# Fitting a nanobody to a polar helix on a deaminase

A protein surface that mixes charged, polar and greasy side chains poses a chemical trade-off. Covering a nonpolar patch is favorable, but covering a polar group strips away its water, and the binder must supply a well-placed partner in return. The site here, on an enamine/imine deaminase from Alphaproteobacteria, is such a mixture: a largely polar helix with neighboring strands and loops.

The target sequence is: MSDITRIATGQRMSQAVVHGSTIYLAGQVGTPGTSVTEQTQEILDKVDSLLEQTGSDKTRILSATIWMASMDDFADMNAVWDAWVPEGHAPARATGESALATPKHLVEVIIIAAKA

The starting nanobody is: QVQLVESGGGLVQAGGSLRLSCAASGSISNIAFMGWYRQAPGKQRELVAAIASDGDTNYADSVKGRFTISRDNAKNTVYLQMNSLKPGDTAVYYCNLLDQDDDFLDLYWGQGTQVTVSS

Predicted starting complex, target first:
């Protein structure tokens, strides 16, 4: 079977898991209490670093799941996302509403990507 | 909460060597990655090298065999040994750190250190 590499592994989770040529990132959140725009930008910066440091990049994202604390923020989140996503390389994306870890977390992004 | 301070940059002739250091201080929990990036004028910032908490390393193809990343866990410091430097290595070099605090990951960047490689 393919090797499984676990990165930043704690008792209940890893921040990244690599299996074969596929990278699974833990859900990423921003700084609670900042705006949804700021939280989204912080999340995407972390995604960039995680992917790059595991041998990938944002042009290789396969799936993106976005949980929003409120869909009222959908347009503001999309403004950040649309500026970030590479032309021609948009991932399979799903967005929906869900309670997050705390009331001040407004957005969470869950990424699956292909290794380079 | 976390500060990263790069040092060791400067002017060097082609073929020479430099050693960059990045010291992390502040409210560090559990470092998942430390990495070196670089950005030349008019270009996108690119990964140079990364080192994971377990010692695994990743290098850009353009620096493999010439650059070595290492770390001192007791000092929360990462190093980049740069050998056989070329004018194309001229850039501002940035350190970053991904710190795991409980279930959450935080990203921090240094201010950068200039490396200039003359012909």
């Amino acid at each position: 079977m393919s090797d499984i590499t676990r990165i930043a592994t704690g008792q209940r989770m890893s921040q990244a898991v690599v299996h074969g040529s596929t990278i699974y990132l833990a859900g990423q959140v921003g700084t609670p209490g900042t705006s949804v725009t700021e939280q989204t930008q912080e999340i995407l910066d972390k995604v960039d670093s995680l992917l790059e440091q595991t041998g990938s990049d944002k042009t290789r994202i396969l799936s993106a799941t976005i949980w929003m604390a409120s869909m009222d923020d959908f347009a503001d989140m999309n403004a950040v996302w649309d500026a970030w996503v590479p032309e021609g390389h948009a991932p399979a994306r799903a967005t929906g509403e869900s309670a997050l870890a705390t009331p001040k977390h407004l957005v969470e992004v869950i990424i699956i990507a292909a290794k380079a | 909460q976390v500060q990263l301070v790069e040092s060791g940059g400067g002017l060097v002739q082609a073929g020479g060597s430099l050693r960059l250091s990045c010291a992390a201080s502040g409210s560090i929990s559990n470092i998942a990655f430390m990495g070196w990036y670089r950005q030349a004028p008019g270009k996108q910032r690119e990964l140079v090298a990364a080192i994971a908490s377990d010692g695994d390393t990743n290098y850009a193809d353009s620096v493999k065999g010439r650059f070595t990343i290492s770390r001192d866990n007791a000092k929360n410091t990462v190093y980049l040994q740069m050998n056989s430097l070329k004018p194309g290595d001229t850039a501002v070099y940035y350190c970053n750190l991904l710190d795991q605090d409980d279930d959450f990951l935080d990203l921090y960047w240094g201010q950068g250190t200039q490396v200039t490689v003359s012909s």

Residues are numbered sequentially along each chain, without an antibody numbering scheme. All structures and outcomes come from computational prediction, and none is measured.

At the start, the binder's Phe33, Tyr37, Leu47, Ala50 and Asn96 surround the target's Gln53. The binder's third variable loop, CDR3, lays Leu98, Leu105 and Leu107 along the helix and reaches toward the target's Arg12 and Gln15. Each candidate is made from the best design so far and compared with it.

## The CDR3 loop

Think of the binder's Leu105 to Phe with Leu107 to Val as a large predicted downgrade to binding. Leu105 normally rests on the target's Gln15 and Leu50, and Leu107 on its Asp45, Lys46 and Ser49. The candidate has no reliable docked arrangement. Both new side chains are nonpolar, so shape may matter, but neither replacement can be blamed individually.

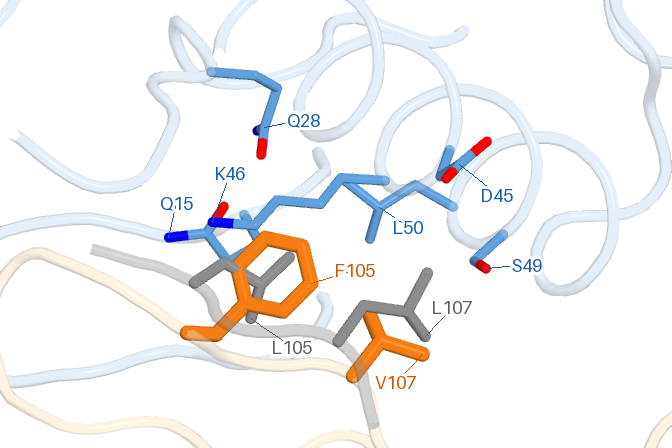
Leu105 to Phe and Leu107 to Val near the target's Gln15, Lys46 and Leu50, with old side chains gray, new ones orange and target residues blue. Each close-up shows one of several predicted models, with close polar atoms joined by dashes; the text counts only contacts that most of the models share.

Our model suggests that the binder's Leu105 to Asn hinders recognition of the target. Asparagine adds hydrogen bonds to the target's Gln15, Gln28 and Lys46, but gives up the contact with Leu50. The binder's Asn96 also loses its bond to the target's Gln53. The new bonds probably fail to repay the lost nonpolar packing, since these polar groups can already bond to water.

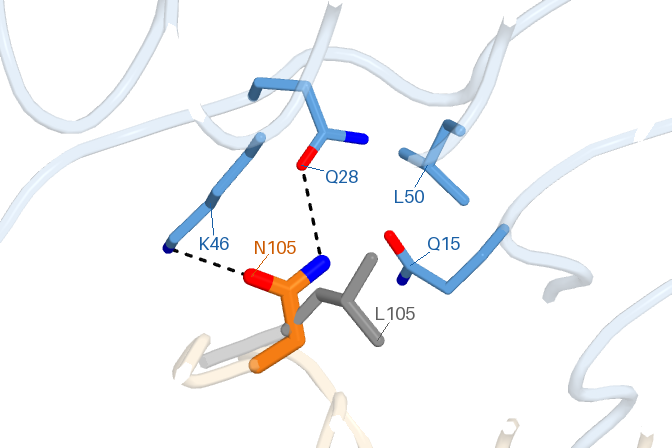
Leu105 to Asn beside the target's Gln15, Gln28, Lys46 and Leu50.

Here the binder's Asp101 to Lys is examined. Predicted binding is enhanced by it. Neither side chain touches the target consistently, so contacts do not explain the gain. Reversing a charge in this acidic loop might ease repulsion within the loop or with the target. Lys101 is carried forward.

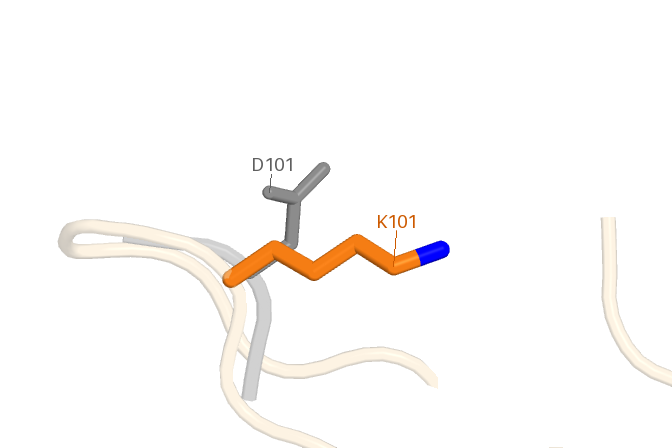
Asp101 to Lys, with no target residue close enough to be drawn.

## The rim of the helix and the neighboring strands

For predicted binding, the binder's Gly35 to Asn with Leu107 to Ile is strongly detrimental. In CDR1, Gly35 only grazes the target's Gln53, whereas asparagine hydrogen-bonds to it. However, the binder's Ala50 loses Gln53, and its Phe33 loses the target's Leu50 and Thr54. Ile107 keeps the target's Lys46 but drops Asp45. Crowding at position 35 is plausible, although the two replacements cannot be separated.

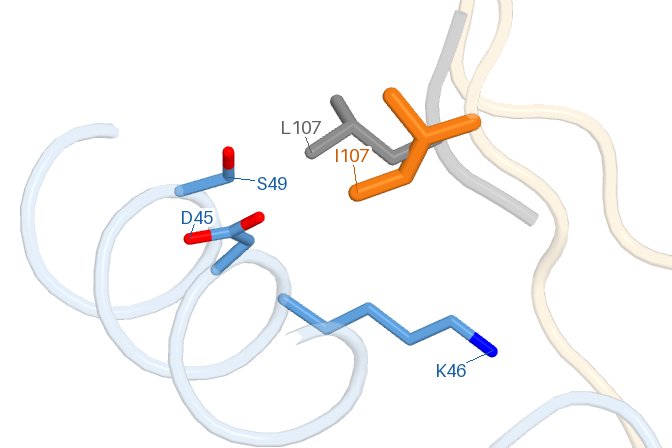
Leu107 to Ile beside the target's Asp45, Lys46 and Ser49.

The binder's Asp103 to Arg makes predicted binding weaker. Aspartate forms a salt bridge with the target's Arg12 and lies against Met13. Arginine does neither, and the position holds only a backbone hydrogen bond to the target's Gln15. A positive charge is probably unwelcome beside Arg12.

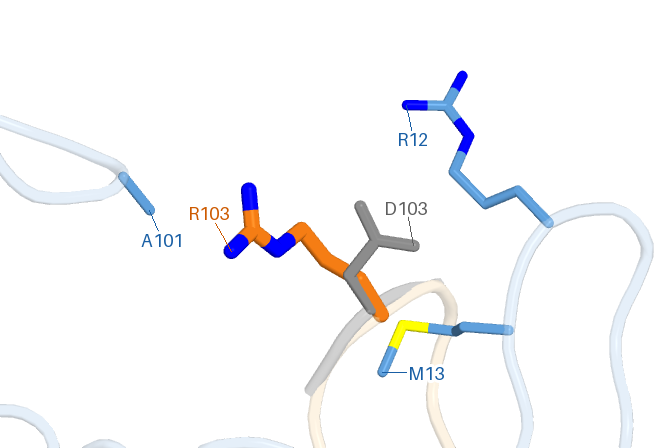
Asp103 to Arg near the target's Arg12, Met13 and Ala101.

Our model estimates that the binder's Asn58 to Lys with Leu105 to Ser sharply diminishes binding. In CDR2, position 58 trades a hydrogen bond to the target's Glu52 backbone for contact with Gln53. Ser105 bonds to the target's Gln15 and Lys46 but leaves Leu50, and the binder's Phe33 and Asn96 lose contacts too. This echoes Asn105, though Lys58 may share the responsibility.

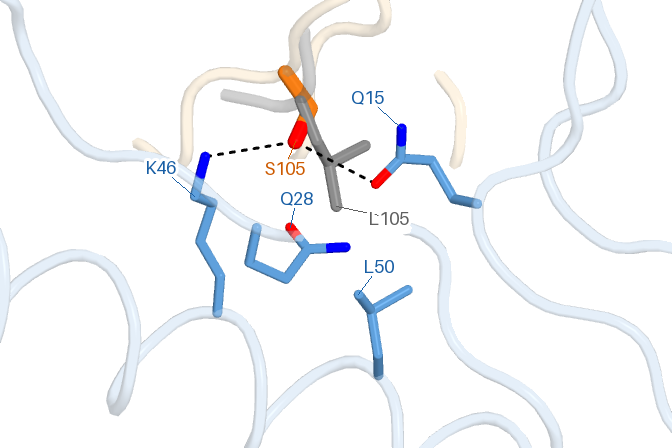
Leu105 to Ser beside the target's Gln15, Gln28, Lys46 and Leu50.

Think of the binder's Ser53 to Glu as a roughly neutral replacement for predicted binding. Both side chains merely brush the target's Ala8, so the added charge probably stays in water. The binder's Phe33, Gln100 and Phe104 shed some packing at little apparent cost. Ser53 stays.

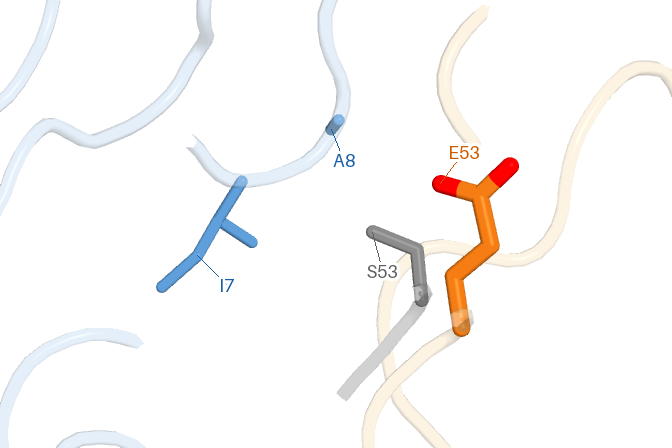
Ser53 to Glu near the target's Ile7 and Ala8.

Our model suggests that the binder's Gln100 to Asn scarcely affects recognition of the target. The shorter amide still touches the target's Ala8 and Gln15, and it adds hydrogen bonds to the Ala8 backbone and to Gln15. Meanwhile, the binder's Asp103 loses its salt bridge to the target's Arg12, and Phe33 and Phe104 lose some packing. Gains and losses may cancel, and Gln100 stays.

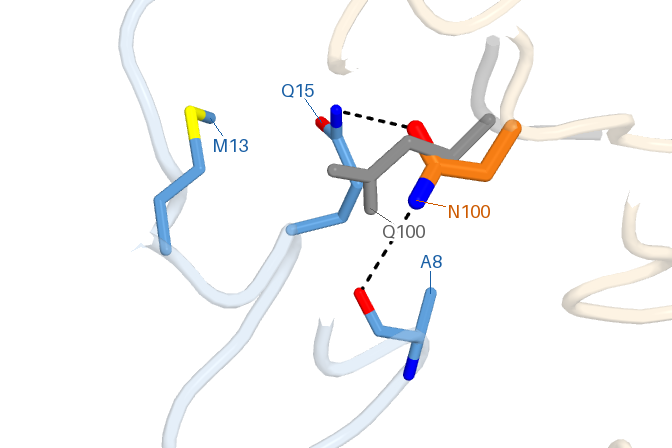
Gln100 to Asn beside the target's Ala8, Met13 and Gln15.

Here the binder's Ala52 to His and Asn58 to Leu are examined together. Predicted binding is enhanced by the pair. Ala52 has no lasting contact, while histidine reaches the target's Ile7 and hydrogen-bonds to the Gln53 backbone. Leu58 gives up the bond to the target's Glu52 backbone and leans on Gln53. Fuller coverage of the helix end may explain the gain, but neither replacement is tested alone. Both join Lys101 in the best design so far.

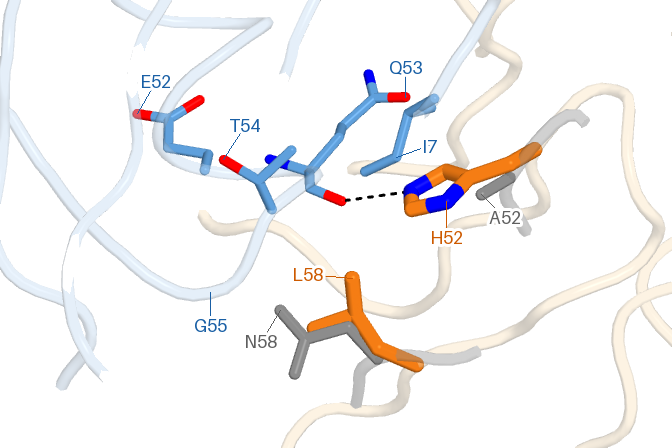
Ala52 to His and Asn58 to Leu around the target's Ile7, Glu52, Gln53 and Thr54.

For predicted binding, the binder's Gly35 to Asp is highly detrimental. Aspartate turns a glancing contact with the target's Gln53 into packing and a hydrogen bond. Yet the binder's Tyr37 loses its bond to Gln53, Ala50 loses its contact there, and Asn96 loses its bond to the target's Ser49. Glycine probably leaves room that this network needs, and burying a charge may add to the cost.

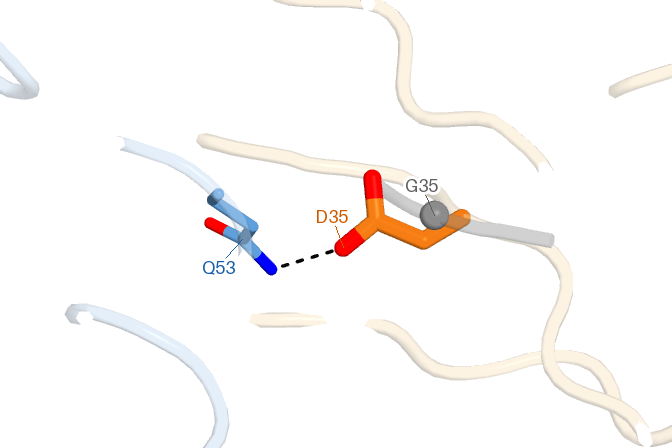
Gly35 to Asp beside the target's Gln53.

## The helix face and the loops that cover it

The binder's Leu98 to Pro with Leu105 to Ile makes predicted binding much weaker. Both leucines touch the target's Leu50, with Leu98 also on Lys46 and Leu105 on Gln15. The model finds no dependable pose for the candidate. Proline restricts the backbone and isoleucine branches close to it, so either could distort CDR3.

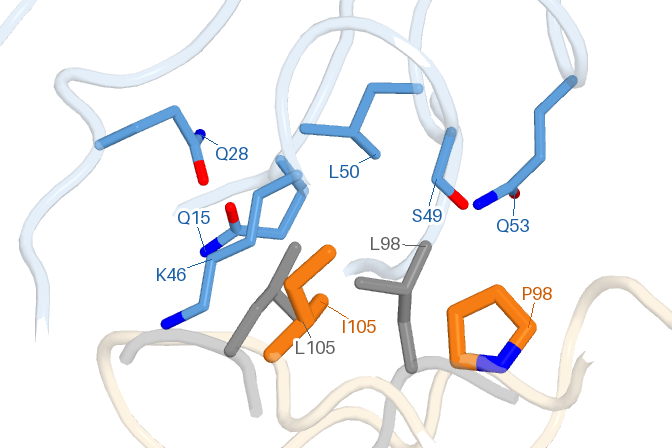
Leu98 to Pro and Leu105 to Ile near the target's Gln15, Lys46, Leu50 and Gln53.

Our model estimates that the binder's Leu58 to Asp with Phe104 to Tyr greatly diminishes binding. Leu58 lies against the target's Gln53 and Phe104 against its Val29, but the candidate cannot be placed with confidence. Both replacements add polarity at packing positions, and Asp58 might be repelled by the target's Glu52. Their separate effects are unknown.

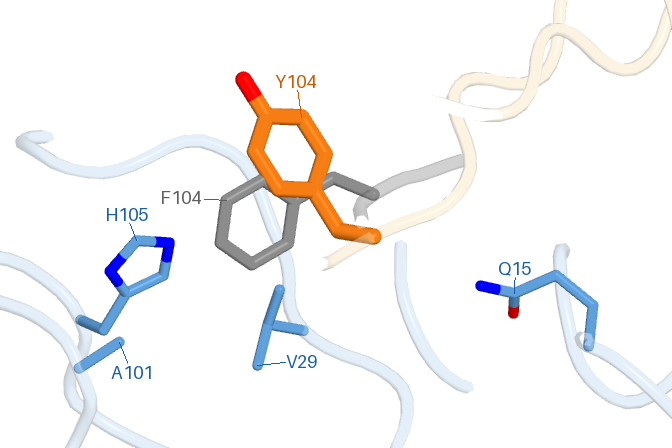
Phe104 to Tyr near the target's Gln15, Val29, Ala101 and His105.

Think of the binder's Leu58 to Asn with Leu107 to Phe as a major predicted downgrade to binding. The leucines cover the target's Gln53 and its Asp45 and Lys46, respectively, and without them the pose is uncertain. Asn58 is compatible with a docked pose in earlier designs, which casts suspicion on the bulky Phe107 without isolating it.

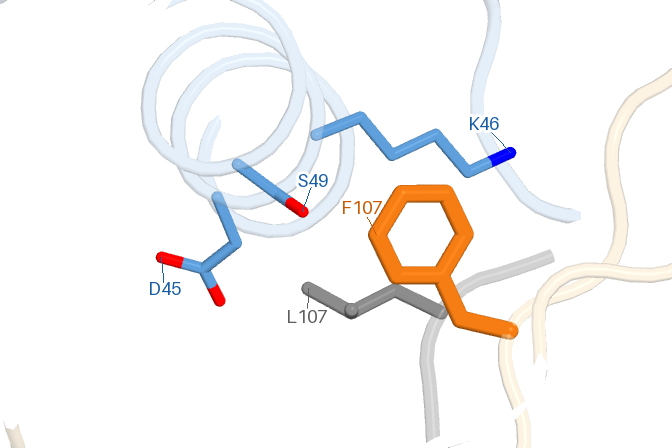
Leu107 to Phe beside the target's Asp45, Lys46 and Ser49.

Our model suggests that the binder's Leu98 to Asp severely hinders recognition of the target. Packing on the target's Lys46 and Leu50 gives way to hydrogen bonds with Ser49 and Gln53. Those same residues lose their bonds from the binder's Asn96 and Tyr37, respectively. Aspartate appears to compete with existing partners while abandoning a nonpolar patch, and new contacts from the binder's Asn30 and Gln100 do not compensate.

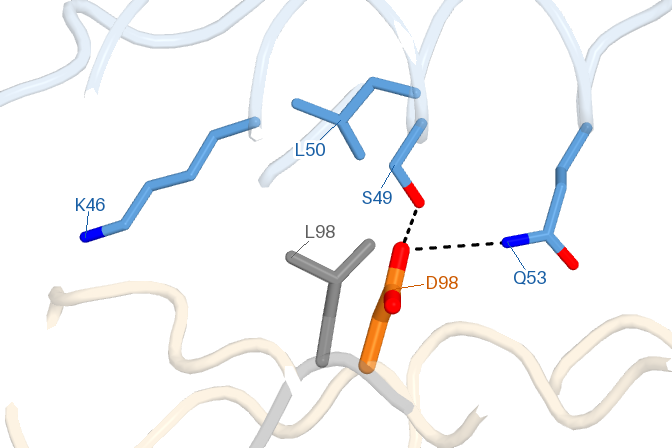
Leu98 to Asp beside the target's Lys46, Ser49, Leu50 and Gln53.

Here the binder's Leu105 to Trp is examined. Predicted binding is greatly diminished by it. Leucine sits between the target's Gln15 and Leu50 while its backbone bonds to Lys46, but tryptophan yields no credible docking. Its double ring is probably too large for this space.

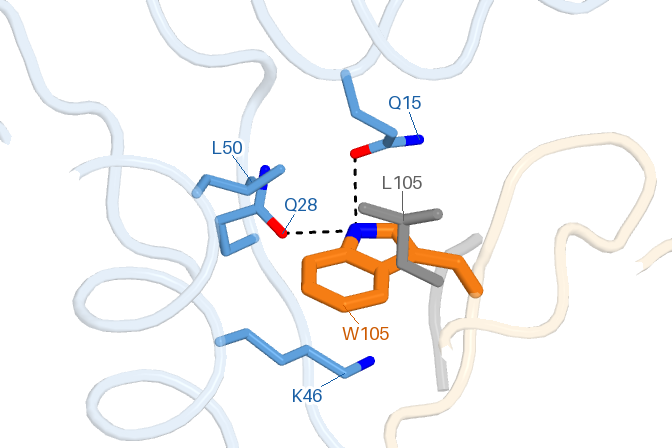
Leu105 to Trp near the target's Gln15, Gln28, Lys46 and Leu50.

## Around the target's Gln53 and Leu50

For predicted binding, the binder's Met34 to Ser is beneficial. Met34 makes only marginal contact with the target's Gln53, whereas Ser34 hydrogen-bonds to it through the backbone. Because the new bond does not use the hydroxyl, the smaller side chain may act indirectly, letting CDR1 settle closer. Ser34 is carried forward.

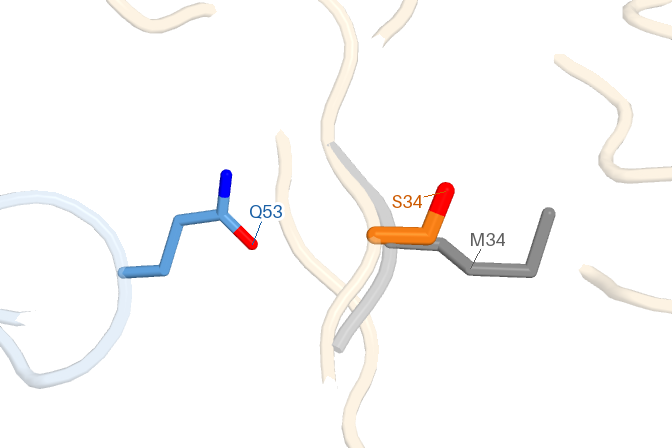
Met34 to Ser near the target's Gln53.

The binder's Leu105 to His makes predicted binding far weaker. In place of leucine's fit against the target's Gln15 and Leu50, the model offers no trustworthy arrangement. A flat, polar ring seems to match neither the shape nor the chemistry of this spot.

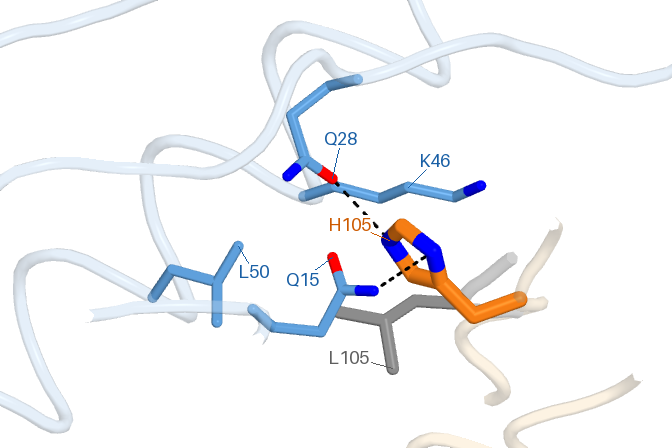
Leu105 to His near the target's Gln15, Gln28, Lys46 and Leu50.

Our model estimates that the binder's Gly35 to Arg with Leu105 to Asn steeply diminishes binding. The pair puts a long, charged side chain beside the target's Gln53 and removes the leucine from its Leu50, and no convincing pose remains. Asn105 alone has a milder effect in the starting design, so Arg35 may add crowding, though the backgrounds differ.

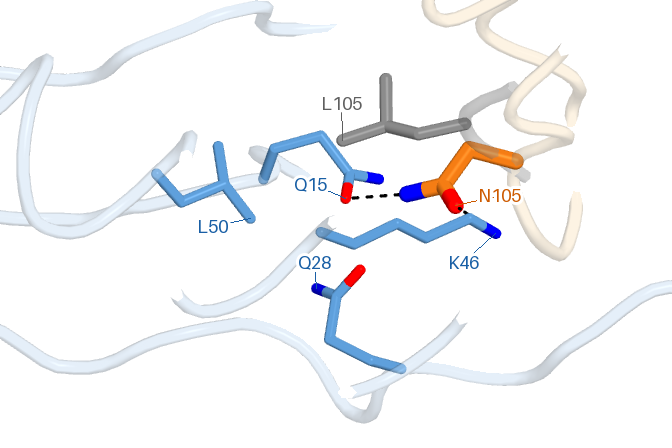
Leu105 to Asn near the target's Gln15, Gln28, Lys46 and Leu50.

## What this surface asks of a binder

The best design overall carries Met34 to Ser, Ala52 to His, Asn58 to Leu and Asp101 to Lys. Its modelled interface is confident, and it is predicted to bind far better than the starting nanobody.

Its sequence is: QVQLVESGGGLVQAGGSLRLSCAASGSISNIAFSGWYRQAPGKQRELVAAIHSDGDTLYADSVKGRFTISRDNAKNTVYLQMNSLKPGDTAVYYCNLLDQKDDFLDLYWGQGTQVTVSS

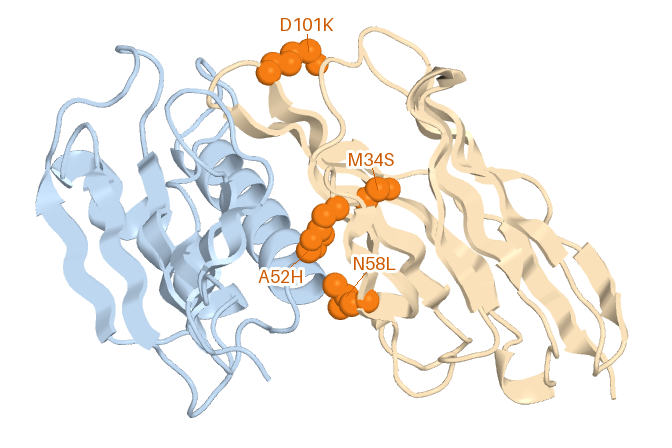
The final complex, with the target pale blue, the binder pale orange and the side chains that differ from the start as orange spheres.

The predictions favor enclosing the target's Gln53. The binder's Tyr37, Asn96 and Ser34 backbone provide hydrogen bonds, while Phe33, Leu47, Ala50 and Leu58 provide packing. His52, favored together with Leu58, bridges to the target's Ile7. Position 35 is best left as glycine, since every candidate with a side chain there fares much worse.

Along the helix, the predictions favor leucine at binder positions 98 and 105, covering the target's Leu50. Leu107 against the target's Asp45 and Lys46, and Phe104 against its Val29, also look worth keeping, although they are changed only in pairs. In the loop, lysine is preferred to aspartate at binder position 101, and aspartate to arginine at 103, even though the final model lacks the salt bridge to the target's Arg12. Binder positions 53 and 100 tolerate the polar alternatives tried.

Above all, the predictions argue against crowding the target's Gln53, putting rings at binder position 105, or trading the packing on the target's Leu50 for extra hydrogen bonds.